The target was a DUF1871 domain-containing protein from Gemmatimonadaceae.

Target sequence, possibly a single domain: MSDVKREEAELKIGAVLLAEWDPLDVRTQPDHANEYLPYAHEIYGLLIRGGSDVQVGRLLHQIEREQMHHPEADSRDLSAVLRTLRALEKTI

Starting nanobody binder, numbered sequentially along its chain: QVQLQESGGGLVQPGGSLRLSCSASGSTGRILSMGWYRQALGKQRELVANIYSFGFIIYIDSVKGRFTISRDNAKNMVYLQMNSLKPEDTAVYFCNAQQINRGPPRSIKNYWGQGTQVTVSS

Structure prediction before any mutation:
Amino acid sequence: MSDVKREEAELKIGAVLLAEWDPLDVRTQPDHANEYLPYAHEIYGLLIRGGSDVQVGRLLHQIEREQMHHPEADSRDLSAVLRTLRALEKTI
Amino acid sequence: QVQLQESGGGLVQPGGSLRLSCSASGSTGRILSMGWYRQALGKQRELVANIYSFGFIIYIDSVKGRFTISRDNAKNMVYLQMNSLKPEDTAVYFCNAQQINRGPPRSIKNYWGQGTQVTVSS
């Protein structure tokens, strides 16, 4: 049953990543609800281990650079998504 | 299966207001979010606003400050108050619900209403 709660938390994290992180710029398109779920697992793990906003931000920038090869990796403003992920973590 | 029904569209002058309503029926457990998308003639359907079960609300930039999404959980209703309407807001507006699909693997499944026309014209 912990797997059920973890997976639901990861779906919520995926939704926040789509809404406020969205380095691929797909949040306005209807069929991308699951776009960032592959990354939500790692974000969840860091949050439940007490990872700081700096650590979570570094992980997000690392994904942009290494997985997505984003041309502005490390320079995108993550303050909104970090604030929302922290707020969500308090309910997980 | 979730069924969605929109209402409240119509013709309005620039600067006017409309309130859209959407009712959800059927198997409405595990809804992660409800929201509104719109599709203007010749364009793809785009997000307008979403409200999540955990309290999070998003709007696209072009409607921030003018549109307000709200939800009545007891009635399974979601509303979009649209103020200061512009001709660029003309579109068919679709209610959307995102439901957690429990099948392995868990995922998010979208459900759509049939749409309601909003026309902003002088």

All structures and binding outcomes described here were computed, and none was measured.

The first candidate carried Tyr52Thr in the binder's CDR2, where the tyrosine lay against the target's helical Ala15. Judged against its parent, the starting design, its predicted hold on the target was far looser. No reliable binding arrangement emerged, suggesting that a short threonine could not replace the ring's broad surface.

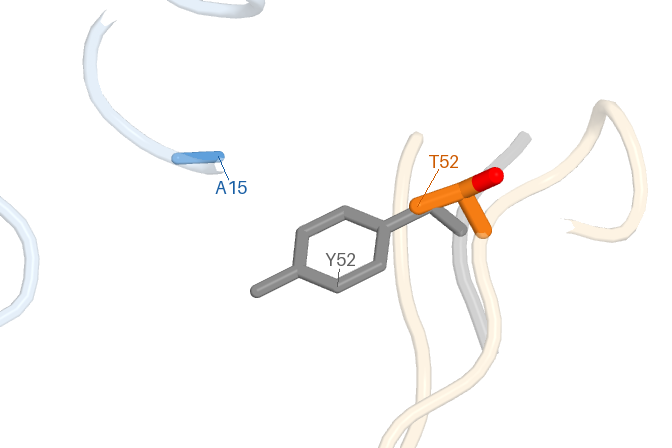
Tyr52Thr overlaid on the earlier pose beside target Ala15, with the old side chain gray, the new one orange and target residues blue. The close-ups each come from a single predicted structure, whose polar contacts are dashed; some don't hold up in repeat predictions, and the text doesn't count them.

Tyr52Gln + Arg106His replaced the same tyrosine and a CDR3 arginine that formed a salt bridge with target Glu7. Predicted affinity stood far below the parent's. The model could not place this binder with confidence, and the loss of the ring could not be separated from that of the charge.

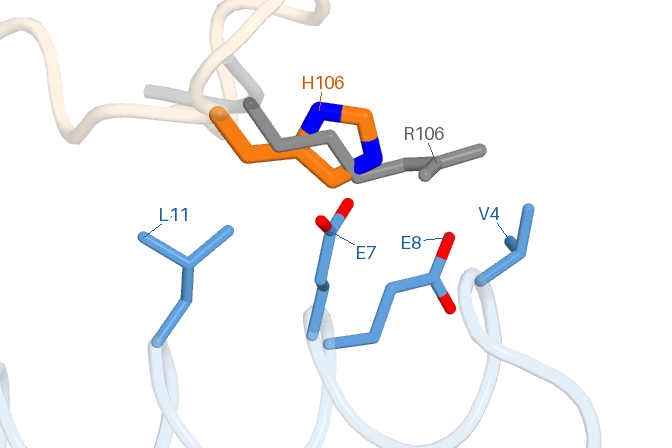
Arg106His with target Val4, Glu7, Glu8 and Leu11.

Tyr52Phe removed only the hydroxyl from the ring on target Ala15. The edit disfavored predicted binding. Phenylalanine touched target Ala15 and Ala19, but binder Phe56 left Ala19 and binder Leu47 lost its backbone hydrogen bond to target Thr28. An aromatic ring apparently sufficed to preserve a pose, while the hydroxyl may have helped to position it.

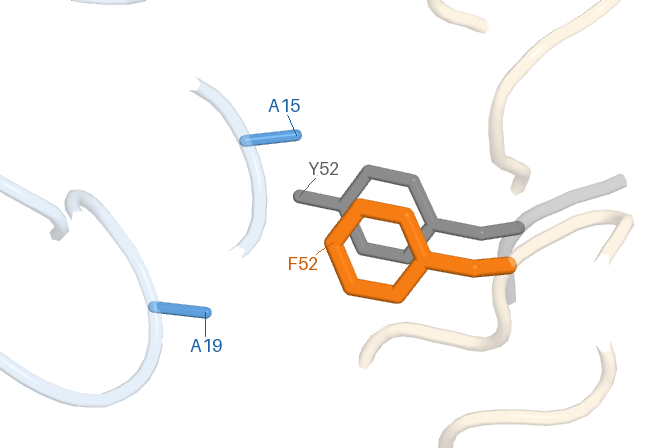
Tyr52Phe with target Ala15 and Ala19.

Ser107Thr + Ile108Glu altered CDR3, where the serine grazed target Leu11 and Asn34, and the isoleucine contacted Leu11 and Ala33 and hydrogen-bonded to Asn34 through its backbone. The modelled hold was looser than the parent's. Thr107 made no lasting contact, Glu108 engaged only Asn34, and binder Asn110 lost its hydrogen bond to the backbone of target Pro30. A carboxylate probably suited this nonpolar patch poorly, although neither edit was tested alone.

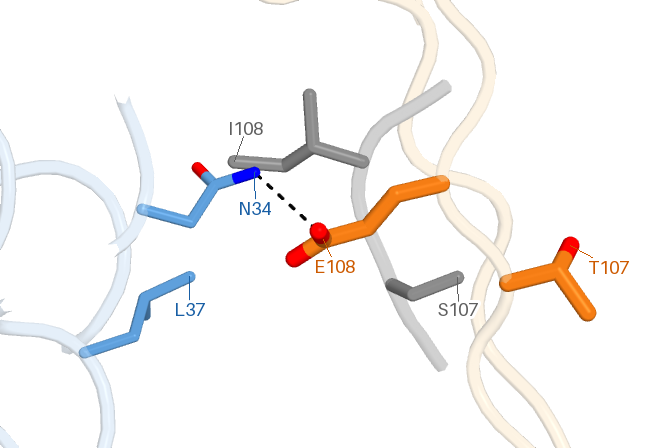
Ser107Thr + Ile108Glu near target Asn34 and Leu37, with the old binder overlaid on the new pose.

Ile58Thr changed a CDR2 residue resting on target Ala19. Computed affinity stood above the parent's, and this candidate became the new parent. Threonine kept the same contact, so the contacts did not explain the gain.

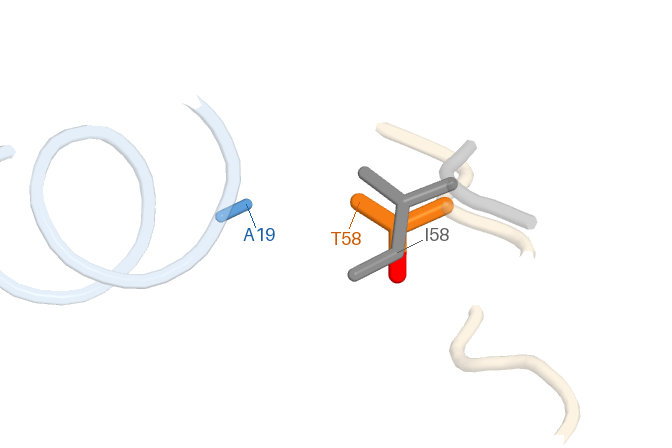
Ile58Thr with target Ala19.

Ser53Asp put a negative charge at a CDR2 position that made no consistent contact with the target. Its influence on predicted binding was neutral, and it was not retained. The aspartate likewise stayed clear of the target, which may explain the tolerance, although binder Arg30 gained a salt bridge with target Glu8.

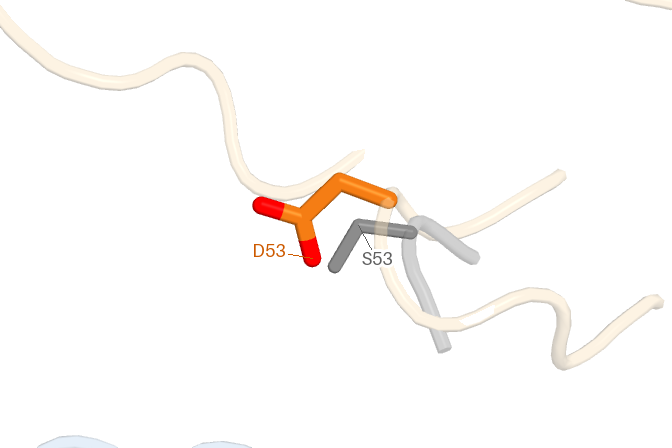
Ser53Asp, with no target residue near enough to be drawn.

Phe54Lys replaced a CDR2 ring that lay against target Lys12, Val16 and Leu88. The predicted hold was far looser than the parent's. No dependable pose was found. Lysine presumably covered the two hydrophobic residues poorly and brought a like charge toward Lys12.

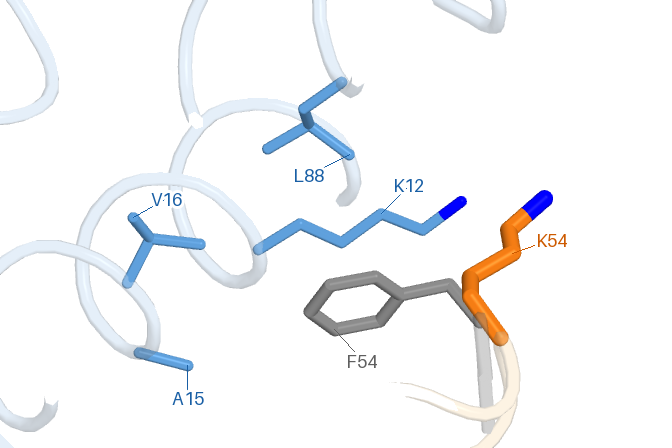
Phe54Lys overlaid on the earlier pose, with target Lys12, Ala15, Val16 and Leu88.

Phe56Tyr added a hydroxyl to the CDR2 ring contacting target Val16, Ala19, Glu20 and Thr84. Modelled affinity stood level with the parent's, and the edit was set aside. Tyrosine hydrogen-bonded to Glu20 and kept the other contacts, while binder Arg106 left target Leu11. The new bond may merely have repaid the cost of taking polar groups out of water.

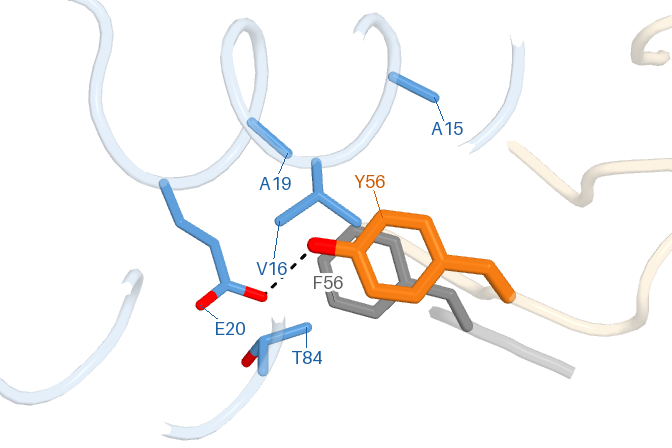
Phe56Tyr with target Ala15, Val16, Ala19, Glu20 and Thr84.

Arg102His + Ser107His replaced a CDR3 arginine salt-bridged to target Glu8 and the serine that brushed target Asn34. The pair had a neutral influence on predicted binding, leaving the parent in place. His102 made no persistent contact, and His107 still only skimmed Asn34. Binder Arg30 took up a salt bridge with Glu8, perhaps compensating for the one removed.

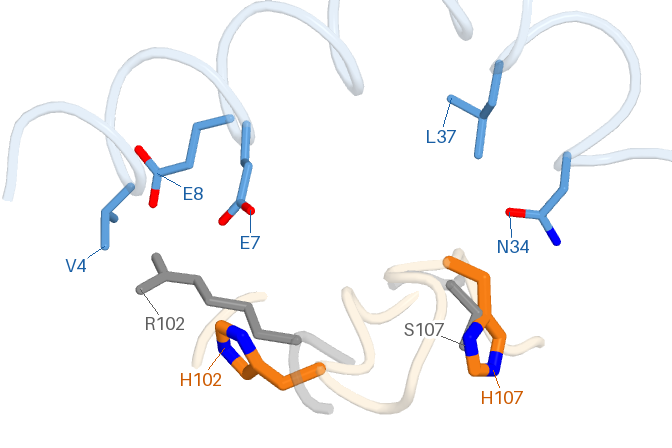
Arg102His + Ser107His with target Val4, Glu7, Glu8, Asn34 and Leu37.

Tyr52Val substituted a small, branched side chain for the ring over target Ala15. The computed hold was far looser than the parent's. As with the similarly shaped threonine, no credible pose emerged, so making a short side chain nonpolar did not appear to help.

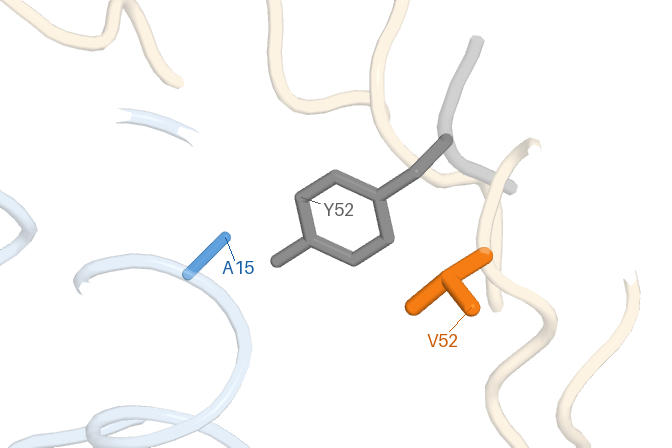
Tyr52Val with target Ala15.

Tyr52Leu + Asn110Ala exchanged that ring for a longer aliphatic group and trimmed a CDR3 asparagine that by then only grazed target Pro30. Predicted affinity stood far below the parent's, and the binder's placement was uncertain. An effect of Ala110 could not be excluded, but the result matched every other nonaromatic replacement of binder Tyr52.

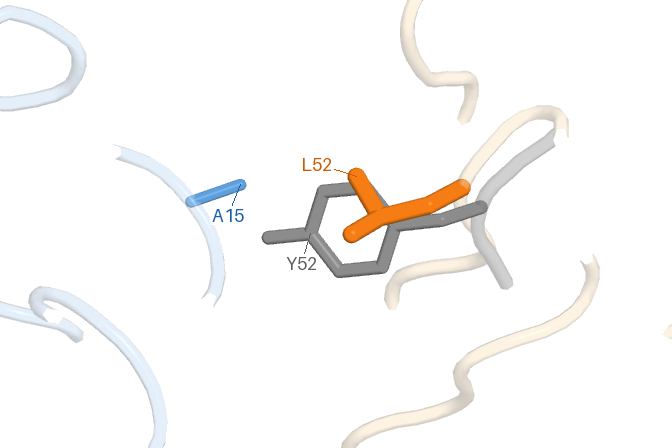
Tyr52Leu with target Ala15.

Ile100Thr made a CDR3 residue on target Leu11 smaller and more polar. The edit was neutral for predicted binding and was not kept. Threonine still lay against Leu11, its methyl group plausibly supplying enough nonpolar surface.

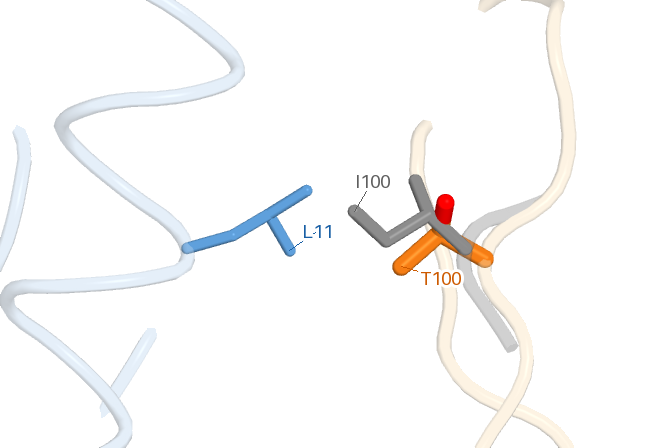
Ile100Thr with target Leu11.

Arg102Leu + Ser107Gly removed the binder arginine paired with target Glu8 and the serine side chain beside target Asn34. The modelled hold was firmer than the parent's, and both edits were carried forward. Leu102 rested on target Val4, while Gly107 lightly touched target Leu11, Asn34 and Leu37. Binder Arg30 and Ile100 gained contacts with Glu8, and binder Leu32 with target Lys12, whereas binder Phe56, Thr58 and Arg106 lost their packing on target Val16, Ala19 and Leu11, respectively. New nonpolar contact or a more pliable loop could have helped, but neither edit was isolated.

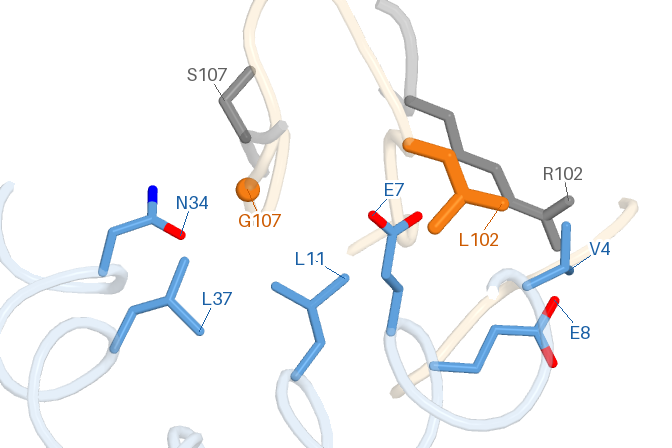
Arg102Leu + Ser107Gly with target Val4, Glu7, Glu8, Leu11, Asn34 and Leu37.

Phe54Tyr + Arg106Tyr changed the binder ring on target Lys12, Val16 and Leu88 and the arginine lying against target Glu7. Computed affinity stood below the parent's. Tyr54 touched target Val16 and Thr84 and hydrogen-bonded to Glu20, leaving Lys12 and Leu88. Tyr106 contacted target Glu7 and Leu11 and hydrogen-bonded to the Glu7 backbone. Nearby, binder Tyr52 moved from target Ala15 to Ala19, and binder Phe56 left Thr84. The added bonds apparently did not offset the disturbed packing, though either edit could have been responsible.

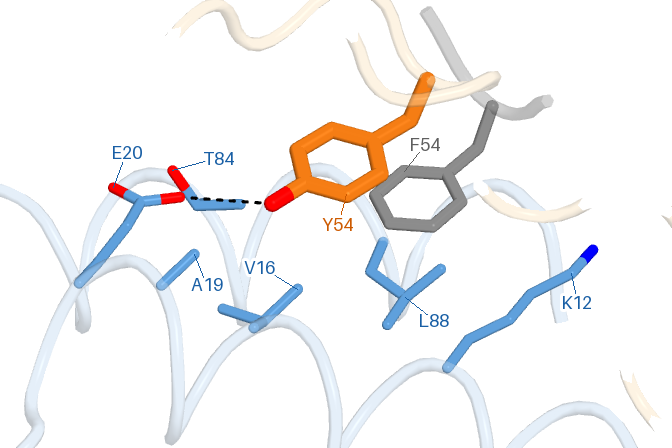
Phe54Tyr with target Lys12, Val16, Ala19, Glu20, Thr84 and Leu88.

Phe54Arg + Thr58Ile replaced the same ring and restored the original residue where binder Thr58 only skimmed target Ala19. The pair strongly disfavored predicted binding and yielded no trustworthy pose. The reversion may have contributed, but the resemblance to Phe54Lys suggested that positive charge suited this largely hydrophobic site poorly.

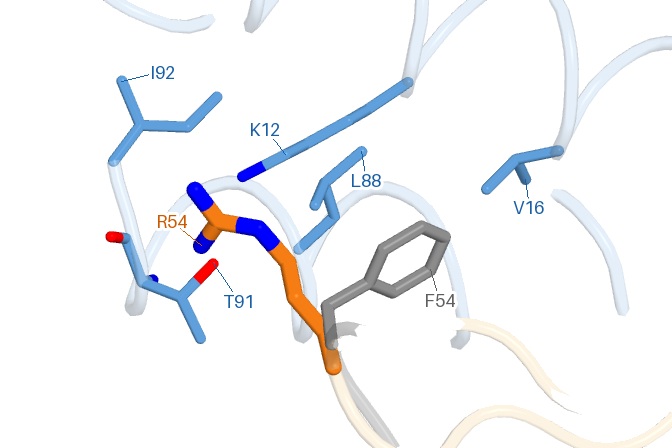
Phe54Arg overlaid on the earlier pose, with target Lys12, Val16, Leu88, Thr91 and Ile92.

Leu32Val shortened a CDR1 side chain that leaned on target Lys12. The predicted hold was far firmer than the parent's, and this candidate replaced it. Valine still touched Lys12, but the binder shifted on the target. In its framework, Tyr37 moved from target Pro30 to Arg27, Gln44 hydrogen-bonded to target Asp25, and Arg45 settled against target Thr28, with which Leu47 lost both its packing and its backbone bond. The smaller side chain may have allowed a better overall fit.

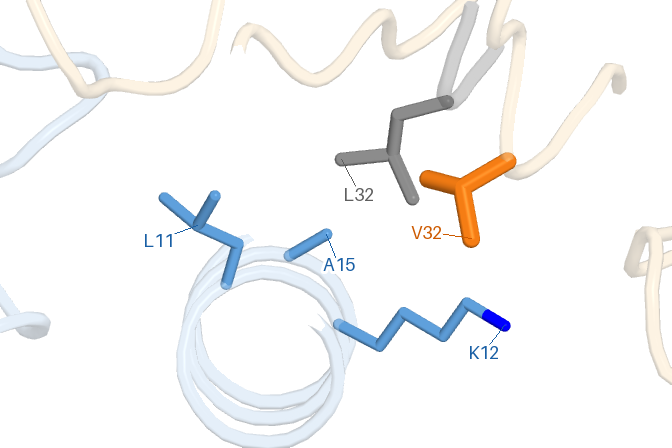
Leu32Val with target Leu11, Lys12 and Ala15.

Leu102Ile moved the branch point of a binder side chain that now rested on target Glu8. Modelled affinity stood level with the parent's, and leucine was retained. Isoleucine made only glancing contacts with target Val4, Glu7, Glu8 and Leu11, while binder Gln44 gained packing on target Asp25. Exact shape seemed to matter little here.

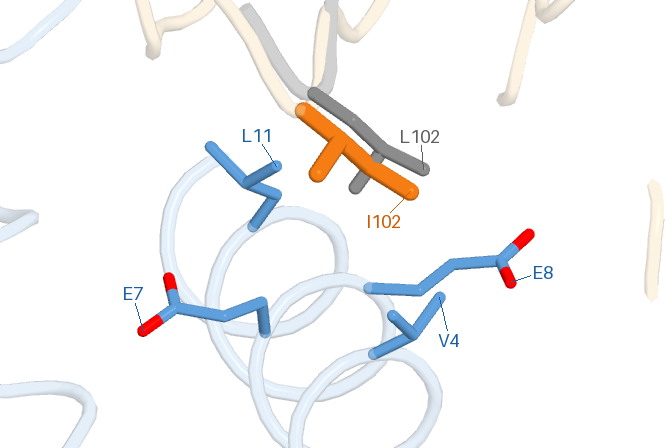
Leu102Ile with target Val4, Glu7, Glu8 and Leu11.

Asn50Asp + Asn110Arg introduced charges at two binder positions. Asn50, in CDR2, grazed target Ala19, while Asn110 lay on target Leu18 and hydrogen-bonded to the backbone of target Arg27. The pair was neutral for predicted binding and was not adopted. Both new residues preserved these contacts, and Arg110 added packing against Arg27. Neither formed a salt bridge with the target, perhaps explaining why the charges brought no benefit.

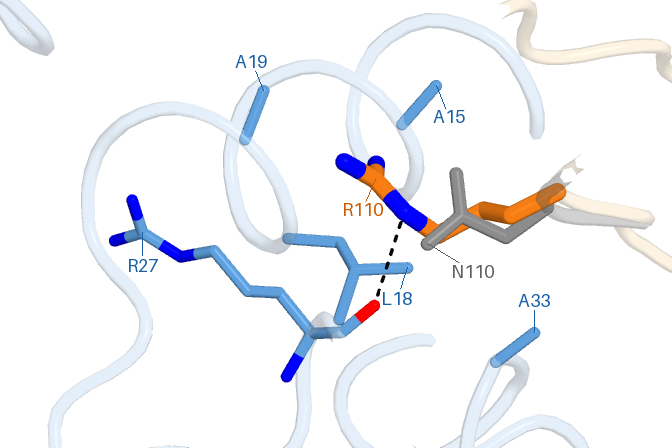
Asn110Arg with target Ala15, Leu18, Ala19, Arg27 and Ala33.

Leu102Val shortened the binder side chain on target Glu8. The computed hold was neither firmer nor looser than the parent's, which stayed in place. Valine contacted target Glu8 and Leu11, again suggesting that several aliphatic shapes would serve.

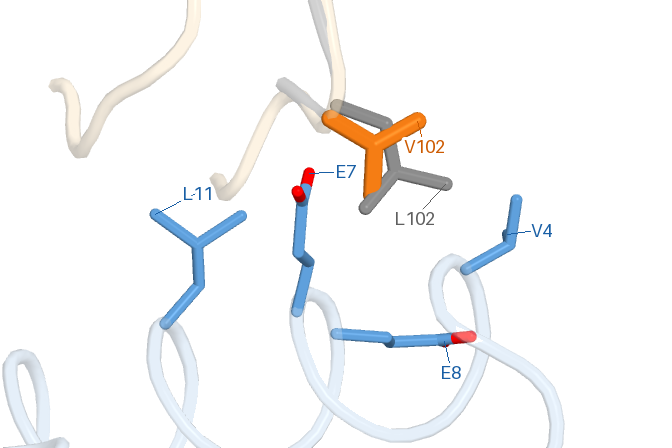
Leu102Val with target Val4, Glu7, Glu8 and Leu11.

The best design overall combined Leu32Val + Ile58Thr + Arg102Leu + Ser107Gly, with a confidently modelled interface and far stronger predicted binding than the starting nanobody.

Final sequence: QVQLQESGGGLVQPGGSLRLSCSASGSTGRIVSMGWYRQALGKQRELVANIYSFGFITYIDSVKGRFTISRDNAKNMVYLQMNSLKPEDTAVYFCNAQQINLGPPRGIKNYWGQGTQVTVSS

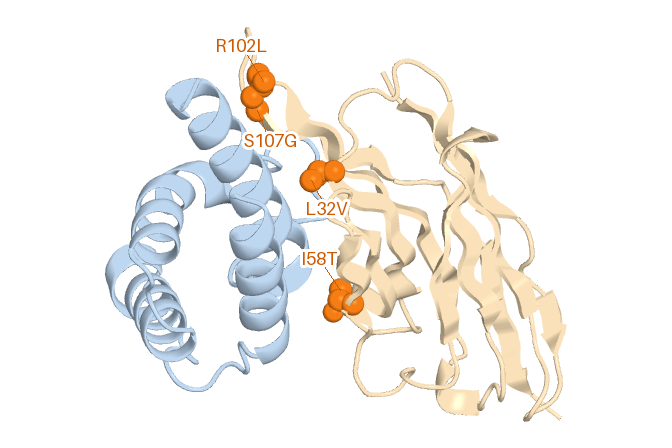
The whole final complex, with the target pale blue, the binder pale orange and side chains that differ from the start as orange spheres.

The predictions favored a binder that covered the target's helices with aromatic CDR2 side chains. In the final pose, binder Tyr52 lay on target Val16, Glu20 and Thr84 and hydrogen-bonded to Glu20. Binder Phe54 covered target Thr84, Ala87, Leu88 and Thr91, and binder Phe56 met target Arg83, Thr84 and Ala87. Tyrosine was preferred at position 52 and phenylalanine at 54, while either served at 56, although all these comparisons preceded the shift in pose.

CDR3 supplied mainly aliphatic contacts, with binder Ile100 on target Leu11 and Lys12, and binder Ile108 on target Gly14, Ala15, Ala33 and Leu37. Position 100 tolerated threonine, and position 102 accepted leucine, isoleucine or valine without needing its original salt bridge. Binder Arg106 paired with target Glu10. Binder Gln44, Arg45, Asn110 and Trp112 hydrogen-bonded to the target's loop at Asp25 and Arg27, mostly through its backbone.

The predictions also favored smaller side chains at two binder positions, valine at 32 and threonine at 58, along with glycine at 107 in combination with Leu102. They argued against losing the ring at 52, placing a positive charge at 54 and, less certainly, placing a negative charge at 108. Additional hydrogen bonds did not by themselves improve predicted binding, which appeared to depend more on preserving nonpolar packing and overall fit.